A nanobody against a 2OG-Fe oxidoreductase

The surface we are covering belongs to a 2OG-Fe oxidoreductase from Pseudomonadota. It is a patch of strands and loops, rich in arginine and lysine, with a few hydrophobic side chains among the charges. Our binder is a nanobody of 116 residues. All the structures and outcomes here are computed, with no affinity measurements behind them.

Here is the target: MLDAIRDRMEQLSGAKFNSCVLNRYQDGSQGMGWHSDPEAQGPHSVIASLSLGGERKFAFKHKLLDERRAIFLQHGQVIVMKGDTQRYWLHAVMRTSRPVGPRISLTFRDFPESEDWT

And here is the starting nanobody: EVKLVESGGGLVQPGGSLRLSCAASGSISRFDEMGWYRQTPGKQRDLVADISSDGKTNYGDSVKGRFTISRDNTKNTVYLQMNSLKPEDTAVYYCYGLDRDPYEYWGQGTQVTVSS

In silico complex, binder last:
């Protein structure tokens, strides 16, 4: 099952992935604070995340400009971050006082090898 | 715990105006952003407008030019002036506040109905 999901995510994003991280959010008291994934650069820049279960707000905040974006991710929706996203933007899964159900995310990435041999 | 309470909703004819208020039980200076979402039954919440702590505003495409958000830190209140109302603006309007965690606080909503 996970291999089939990875294949679908590679198809949607145009990238190949060598990892999947599962995050569980039981309710609105749990989320993920503002951060970037700085290793996601160049050929490793694509991050694809599948949302399952409860709706959660996924937000972006530009590191330098006063710009913000947000989307409510529904069950079965995929968000793809690529290009210079991690360079210029922070992202978060919002904690909330609103009642929300349990959510799982499956986040696929292509982690660089430990060293560049060339 | 901060509570947000909306008021000012009601029934209005197309082309009319309403002013929504969102009163906070504590200082709104803690919020980096406050604003309004709206929701119709069976649909997800849509952004109407937000305003940052420094006064920068953002509007949903369907309300630009018709709605104005404002913030009064001394009254701990955010306002939404809604002009040129259309039947499509009928929804429950929810106030929210976003602190630095980030954490979103939500009000319980106020009904706006635009009908002839």
């Amino acid at each position: 099952m996970l291999d089939a999901i990875r294949d679908r995510m590679e198809q949607l994003s145009g990238a190949k992935f060598n990892s999947c991280v599962l995050n569980r959010y039981q309710d609105g008291s749990q989320g993920m604070g503002w951060h970037s994934d700085p290793e996601a650069q160049g050929p490793h820049s694509v991050i694809a995340s599948l949302s399952l279960g409860g709706e959660r707000k996924f937000a972006f905040k530009h590191k330098l400009l006063d710009e913000r974006r947000a989307i409510f991710l529904q069950h079965g929706q995929v968000i793809v971050m690529k290009g210079d996203t991690q360079r210029y933007w922070l992202h978060a899964v919002m904690r909330t006082s609103r009642p929300v159900g349990p959510r799982i995310s499956l986040t696929f990435r292509d982690f660089p090898e430990s060293e560049d041999w060339t | 715990e901060v509570k947000l309470v909306e008021s000012g909703g009601g029934l209005v004819q197309p082309g009319g105006s309403l002013r929504l208020s969102c009163a906070a039980s504590g200082s709104i200076s803690r919020f980096d952003e406050m604003g309004w979402y709206r929701q119709t039954p069976g649909k997800q919440r849509d952004l109407v407008a937000d305003i940052s702590s420094d006064g920068k505003t953002n509007y949903g495409d369907s309300v630009k030019g018709r709605f104005t958000i404002s913030r009064d830190n001394t009254k701990n209140t955010v306002y939404l002036q809604m002009n040129s109302l259309k039947p499509e603006d009928t929804a429950v309007y929810y106030c929210y506040g976003l602190d630095r965690d980030p954490y979103e606080y939500w009000g319980q909503g106020t009904q706006v109905t635009v009908s002839s």

Numbering runs sequentially along each chain, without an antibody scheme. At the outset, the nanobody's CDR3 lies along the target's Met94 to Ser97, CDR1 faces its Arg68, and CDR2 faces its Asp66. We compare each mutant with the parent sequence, meaning the best design so far. The mutations are always in the nanobody.

We begin with Lys56Arg in CDR2, where the lysine hydrogen-bonds to the backbone of the target's Asp66. The modelled interface is essentially unchanged. Arginine makes a salt bridge with Asp66 instead, apparently an even trade, so we keep lysine.

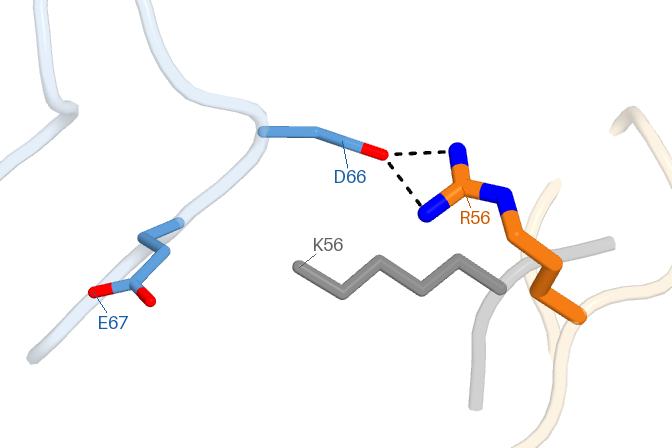
Lys56Arg near the target's Asp66 and Glu67, with the old side chain gray, the new one orange and target residues blue. In every panel, a dashed line is a polar contact in that particular model; the text counts only contacts that most of the models share.

Arg100Asp reverses a charge in CDR3, at a residue that only grazes the target's Trp34. This is expected to make no real difference. Aspartate is just as peripheral, which probably explains the indifference.

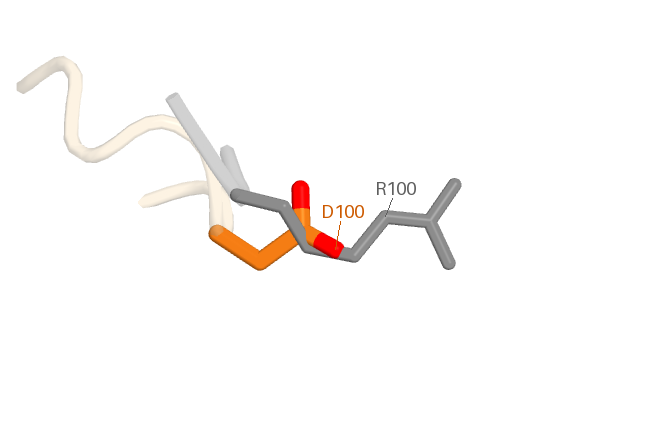
Arg100Asp, with no target residue near enough to draw.

Pro102Thr replaces a CDR3 proline resting against the target's Gly33, Trp34 and Met94. The modelled interface improves, and this mutant becomes the parent sequence. Threonine still meets Trp34 and Met94, and its backbone now hydrogen-bonds to that of the target's Arg95. The nanobody's Asp101 trades its salt bridge with Arg95 for a backbone hydrogen bond, while its Tyr103 loses two hydrogen bonds. The likely gain is backbone pairing, since threonine has the amide hydrogen that proline lacks.

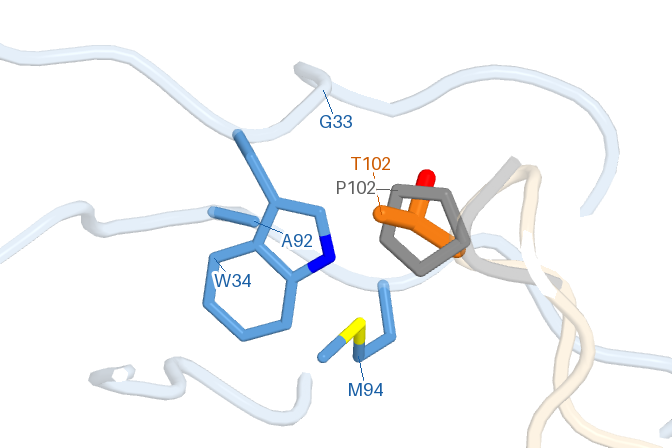
Pro102Thr beside the target's Gly33, Trp34, Ala92 and Met94.

Now take Asp32Glu with Asp54Asn. In CDR1, Asp32 hardly reaches the target's Arg68; in CDR2, Asp54 sits near the like-charged Asp66 of the target. The pair is expected to help, and we carry both forward. The longer Glu32 forms a salt bridge with Arg68, and neutral Asn54 removes the repulsion without making a steady contact. Either or both could account for the gain.

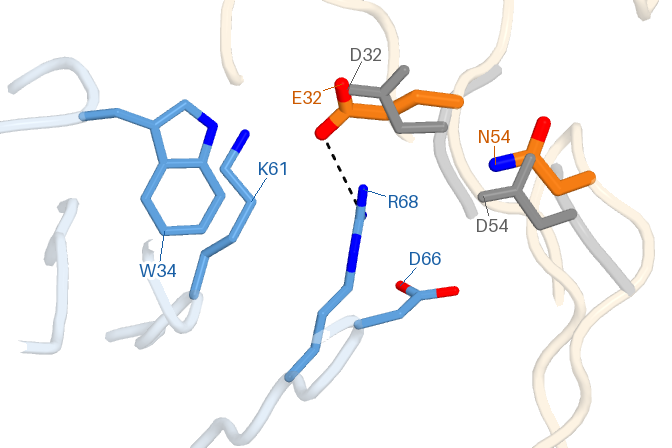
Asp32Glu and Asp54Asn with the target's Trp34, Lys61, Asp66 and Arg68.

Next door in CDR1, Glu33Phe replaces another salt-bridge partner of the target's Arg68. Here the modelled interface deteriorates. Phenylalanine lies against the arginine, but that seems a poor substitute for an opposite charge.

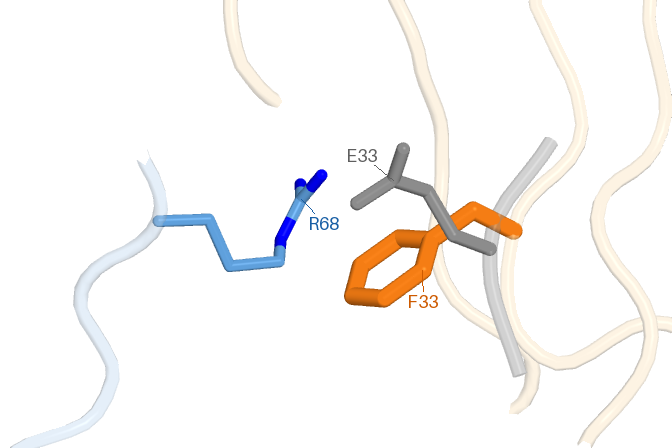
Glu33Phe beside the target's Arg68.

Arg30Ser changes a CDR1 residue with no lasting hold on the target. It is expected neither to help nor to hurt. Serine makes no steady contact either, so the position appears to matter little.

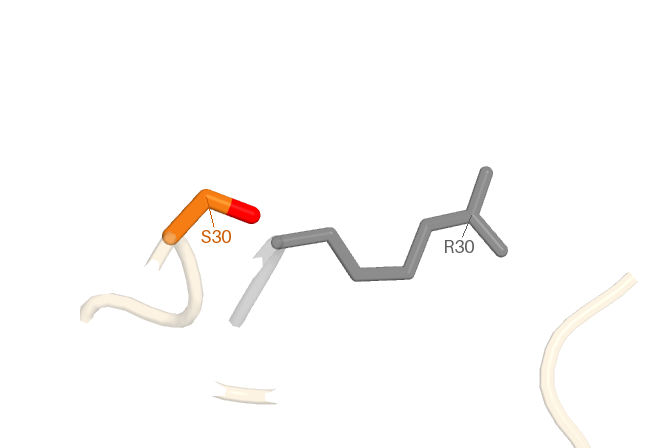
Arg30Ser, with no target residue within drawing range.

Then comes Lys56Asn with Tyr103Leu. In the current parent sequence, Lys56 leans on the target's Asp66, and Tyr103 in CDR3 covers the target's Arg95, Thr96 and Ser97. The modelled interface holds level, and neither mutation is adopted. Asparagine still touches Asp66, and leucine retains Arg95 and Thr96, so similar packing may be enough.

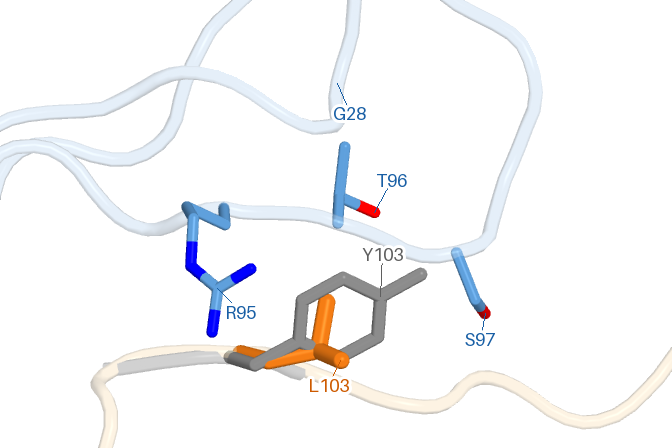
Tyr103Leu with the target's Gly28, Arg95, Thr96 and Ser97.

Combining Glu33Phe with Lys56Arg alters the salt bridge to the target's Arg68 and the contact with its Asp66. This mutant is expected to hurt binding. Arg56 gains a salt bridge to Asp66, while Phe33 merely rests on Arg68. Given the single mutants, the missing glutamate is the likely cause.

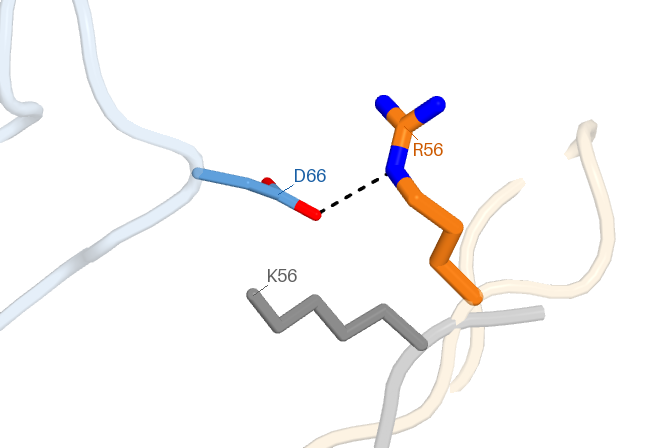
Lys56Arg beside the target's Asp66.

Glu33Phe also comes paired with Asp101Pro. Glu33 bridges to the target's Arg68, and Asp101 in CDR3 now holds the target's Arg95 by both a backbone hydrogen bond and a salt bridge. The modelled interface deteriorates. Both salt bridges disappear, and Pro101 makes a backbone hydrogen bond to the target's Trp34 instead. This pair alone cannot tell us what proline costs.

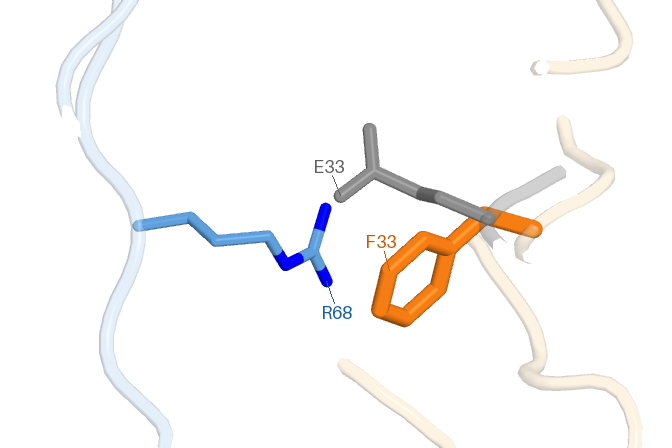
Glu33Phe and the target's Arg68.

What about Asp101Pro by itself, at that same double link to the target's Arg95? It too is expected to hurt. The backbone bond again moves to Trp34, and the nanobody's Leu98 comes off the target's Met94. The cause could be the lost charge or a reshaped loop.

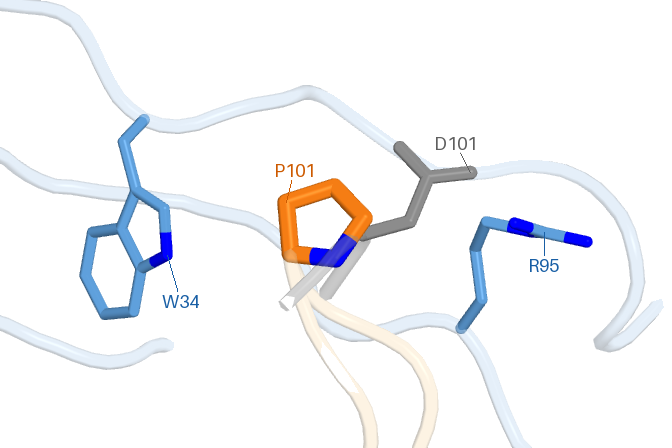
Asp101Pro with the target's Trp34 and Arg95.

Back in CDR2, Ser52Arg enlarges a residue that just brushes the target's Asp66. We see no appreciable change in the modelled interface. Arginine gains a salt bridge and a hydrogen bond to Asp66, but it also approaches the target's positive Arg68. Attraction and repulsion may cancel, and serine stays.

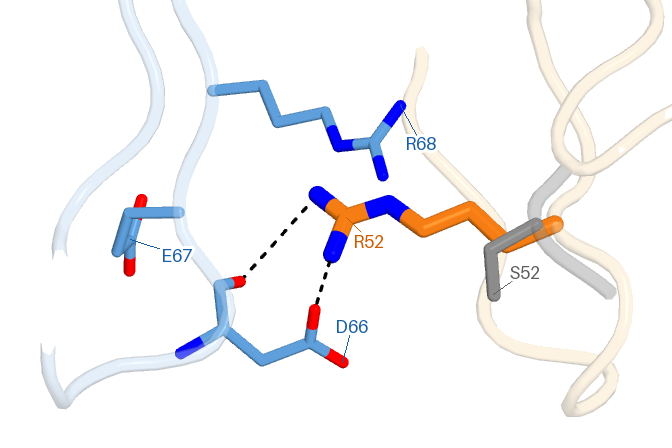
Ser52Arg among the target's Asp66, Glu67 and Arg68.

Asp101Leu returns us to the aspartate that holds the target's Arg95 through backbone and side chain. The expected effect is neutral. Leucine gives up the salt bridge but keeps the backbone hydrogen bond. That suggests proline's trouble lies in backbone geometry, and that the charge is dispensable.

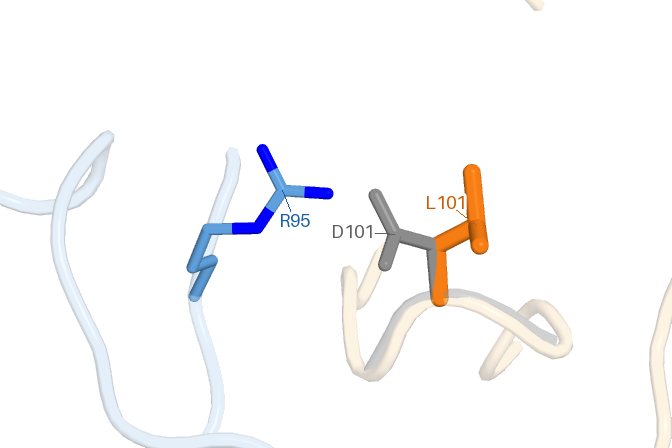
Asp101Leu beside the target's Arg95.

Consider Glu32Asp with Tyr103Gln. Glu32 pairs with the target's Arg68, and Tyr103 lies over its Arg95 to Ser97. The modelled interface deteriorates sharply. The shorter Asp32 loses Arg68, and glutamine hydrogen-bonds to Arg95 but leaves Thr96 and Ser97. Both losses may contribute.

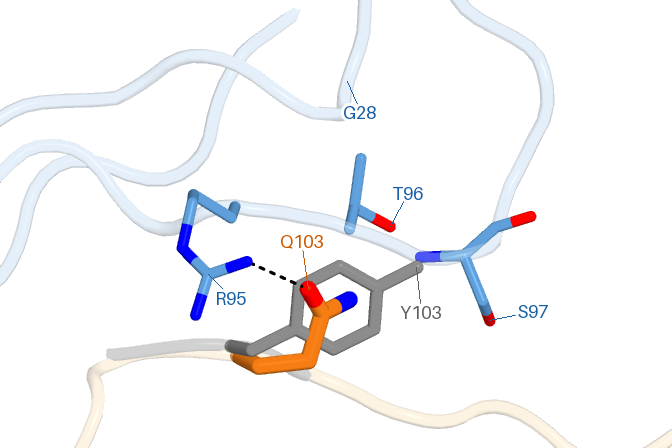
Tyr103Gln with the target's Gly28, Arg95, Thr96 and Ser97.

Another mutant joins Glu32Asp to Thr102Met, changing the partner of the target's Arg68 and the threonine that sits on its Gly33, Trp34 and Met94. This is expected to hurt a great deal. Asp32 again falls short, while methionine keeps the backbone pairing with Arg95 but loses Gly33. The shortened acid is a recurring suspect, though methionine's bulk may also matter.

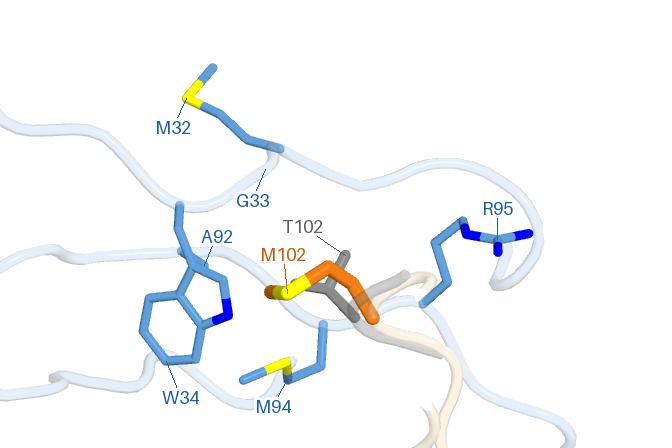
Thr102Met surrounded by the target's Met32, Gly33, Trp34, Ala92, Met94 and Arg95.

Leu98Arg and Glu104Arg both fall in CDR3. Leu98 touches the target's Met94, and Glu104 forms a salt bridge with the target's Lys57 and pairs with the backbone of its Arg95 and Ser97. The modelled interface deteriorates severely. No reliable binding pose emerges, so we have no new contacts to inspect. Two more positive charges are plausibly repelled by this basic surface, but we cannot separate their effects.

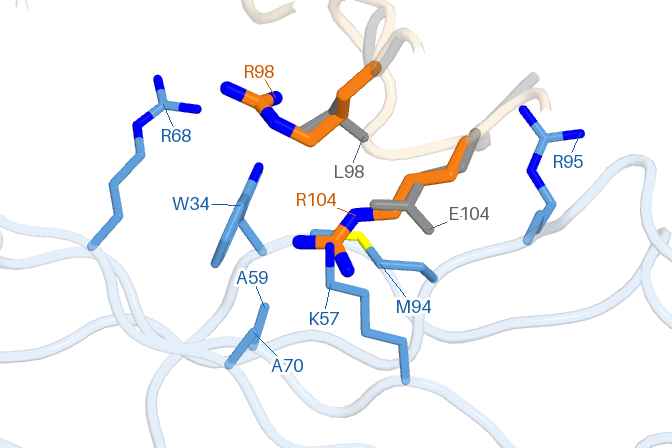
Leu98Arg and Glu104Arg laid onto the parent sequence's pose, near target residues including Lys57, Arg68, Met94 and Arg95.

With Glu33Phe and Tyr103Phe, we change a salt-bridge partner of the target's Arg68 and the ring over its Arg95 to Ser97. The expected harm is large. Phe33 loses the salt bridge, while Phe103 touches the same three residues as tyrosine. The contacts do not explain why this fares worse than Glu33Phe alone.

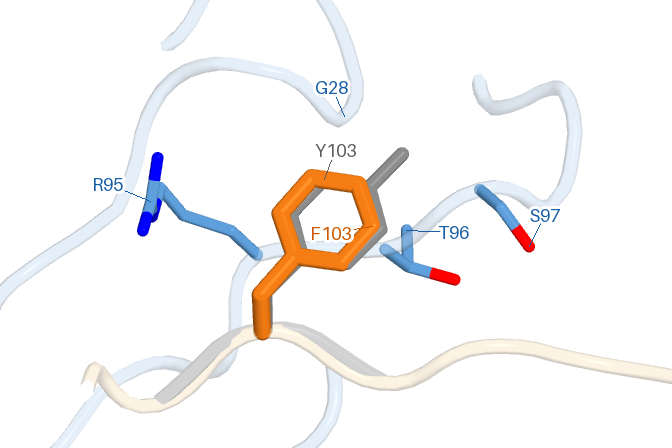
Tyr103Phe with the target's Gly28, Arg95, Thr96 and Ser97.

Glu32Asn with Thr102Pro alters the other salt bridge to the target's Arg68 and the residue paired with the backbone of its Arg95. The modelled interface deteriorates markedly. Asn32 makes no steady contact. Proline keeps its packing, but the backbone bonds from nanobody positions 101 and 102 to Arg95 vanish, even as Tyr103 regains its hydrogen bonds. Undoing features of both earlier gains probably explains the drop.

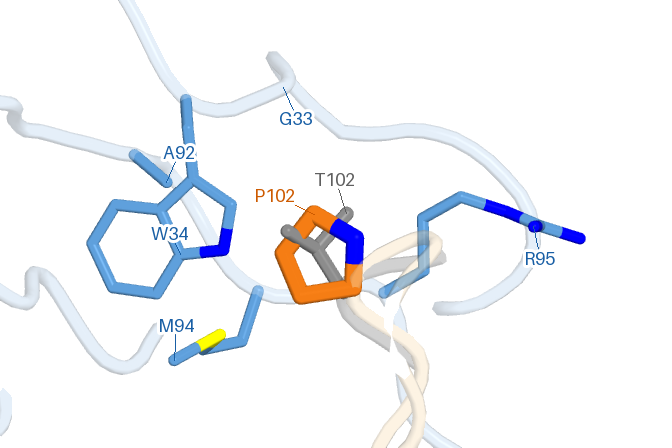
Thr102Pro beside the target's Gly33, Trp34, Ala92, Met94 and Arg95.

The best design overall therefore carries Asp32Glu, Asp54Asn and Pro102Thr. Its modelled interface is far better than the starting one, although confidence in that interface is only moderate.

Here is its sequence: EVKLVESGGGLVQPGGSLRLSCAASGSISRFEEMGWYRQTPGKQRDLVADISSNGKTNYGDSVKGRFTISRDNTKNTVYLQMNSLKPEDTAVYYCYGLDRDTYEYWGQGTQVTVSS

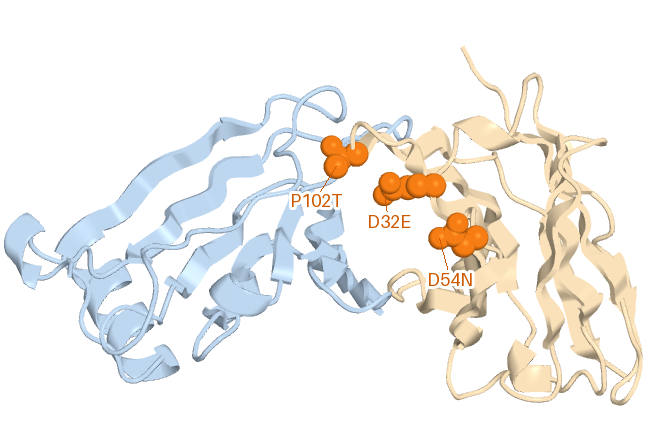
The whole final complex, with the target pale blue, the binder pale orange and the side chains that differ from the start as orange spheres.

So what does this target want? The predictions favor a CDR3 that pairs with the backbone of its Arg95 and Ser97, through nanobody positions 101, 102 and 104. That means avoiding proline at 101 and 102, with threonine the best residue seen at 102. Position 103 carries tyrosine, with leucine apparently tolerated. Leu98 on the target's Met94 and Glu104 on its Lys57 are best kept, and arginines at both together avoided.

In CDR1, the predictions favor two glutamates facing the target's Arg68. The evidence is direct for Glu33, whereas Glu32 only ever changes alongside another mutation. A neutral residue at 54 appears to suit the target's Asp66, but extra salt bridges to Asp66 bring no predicted gain, and nanobody positions 30, 52, 56 and 100 accept the substitutions tried. The framework's Tyr37 and Trp106 complete the interface against the target's Phe72, though their importance remains untested.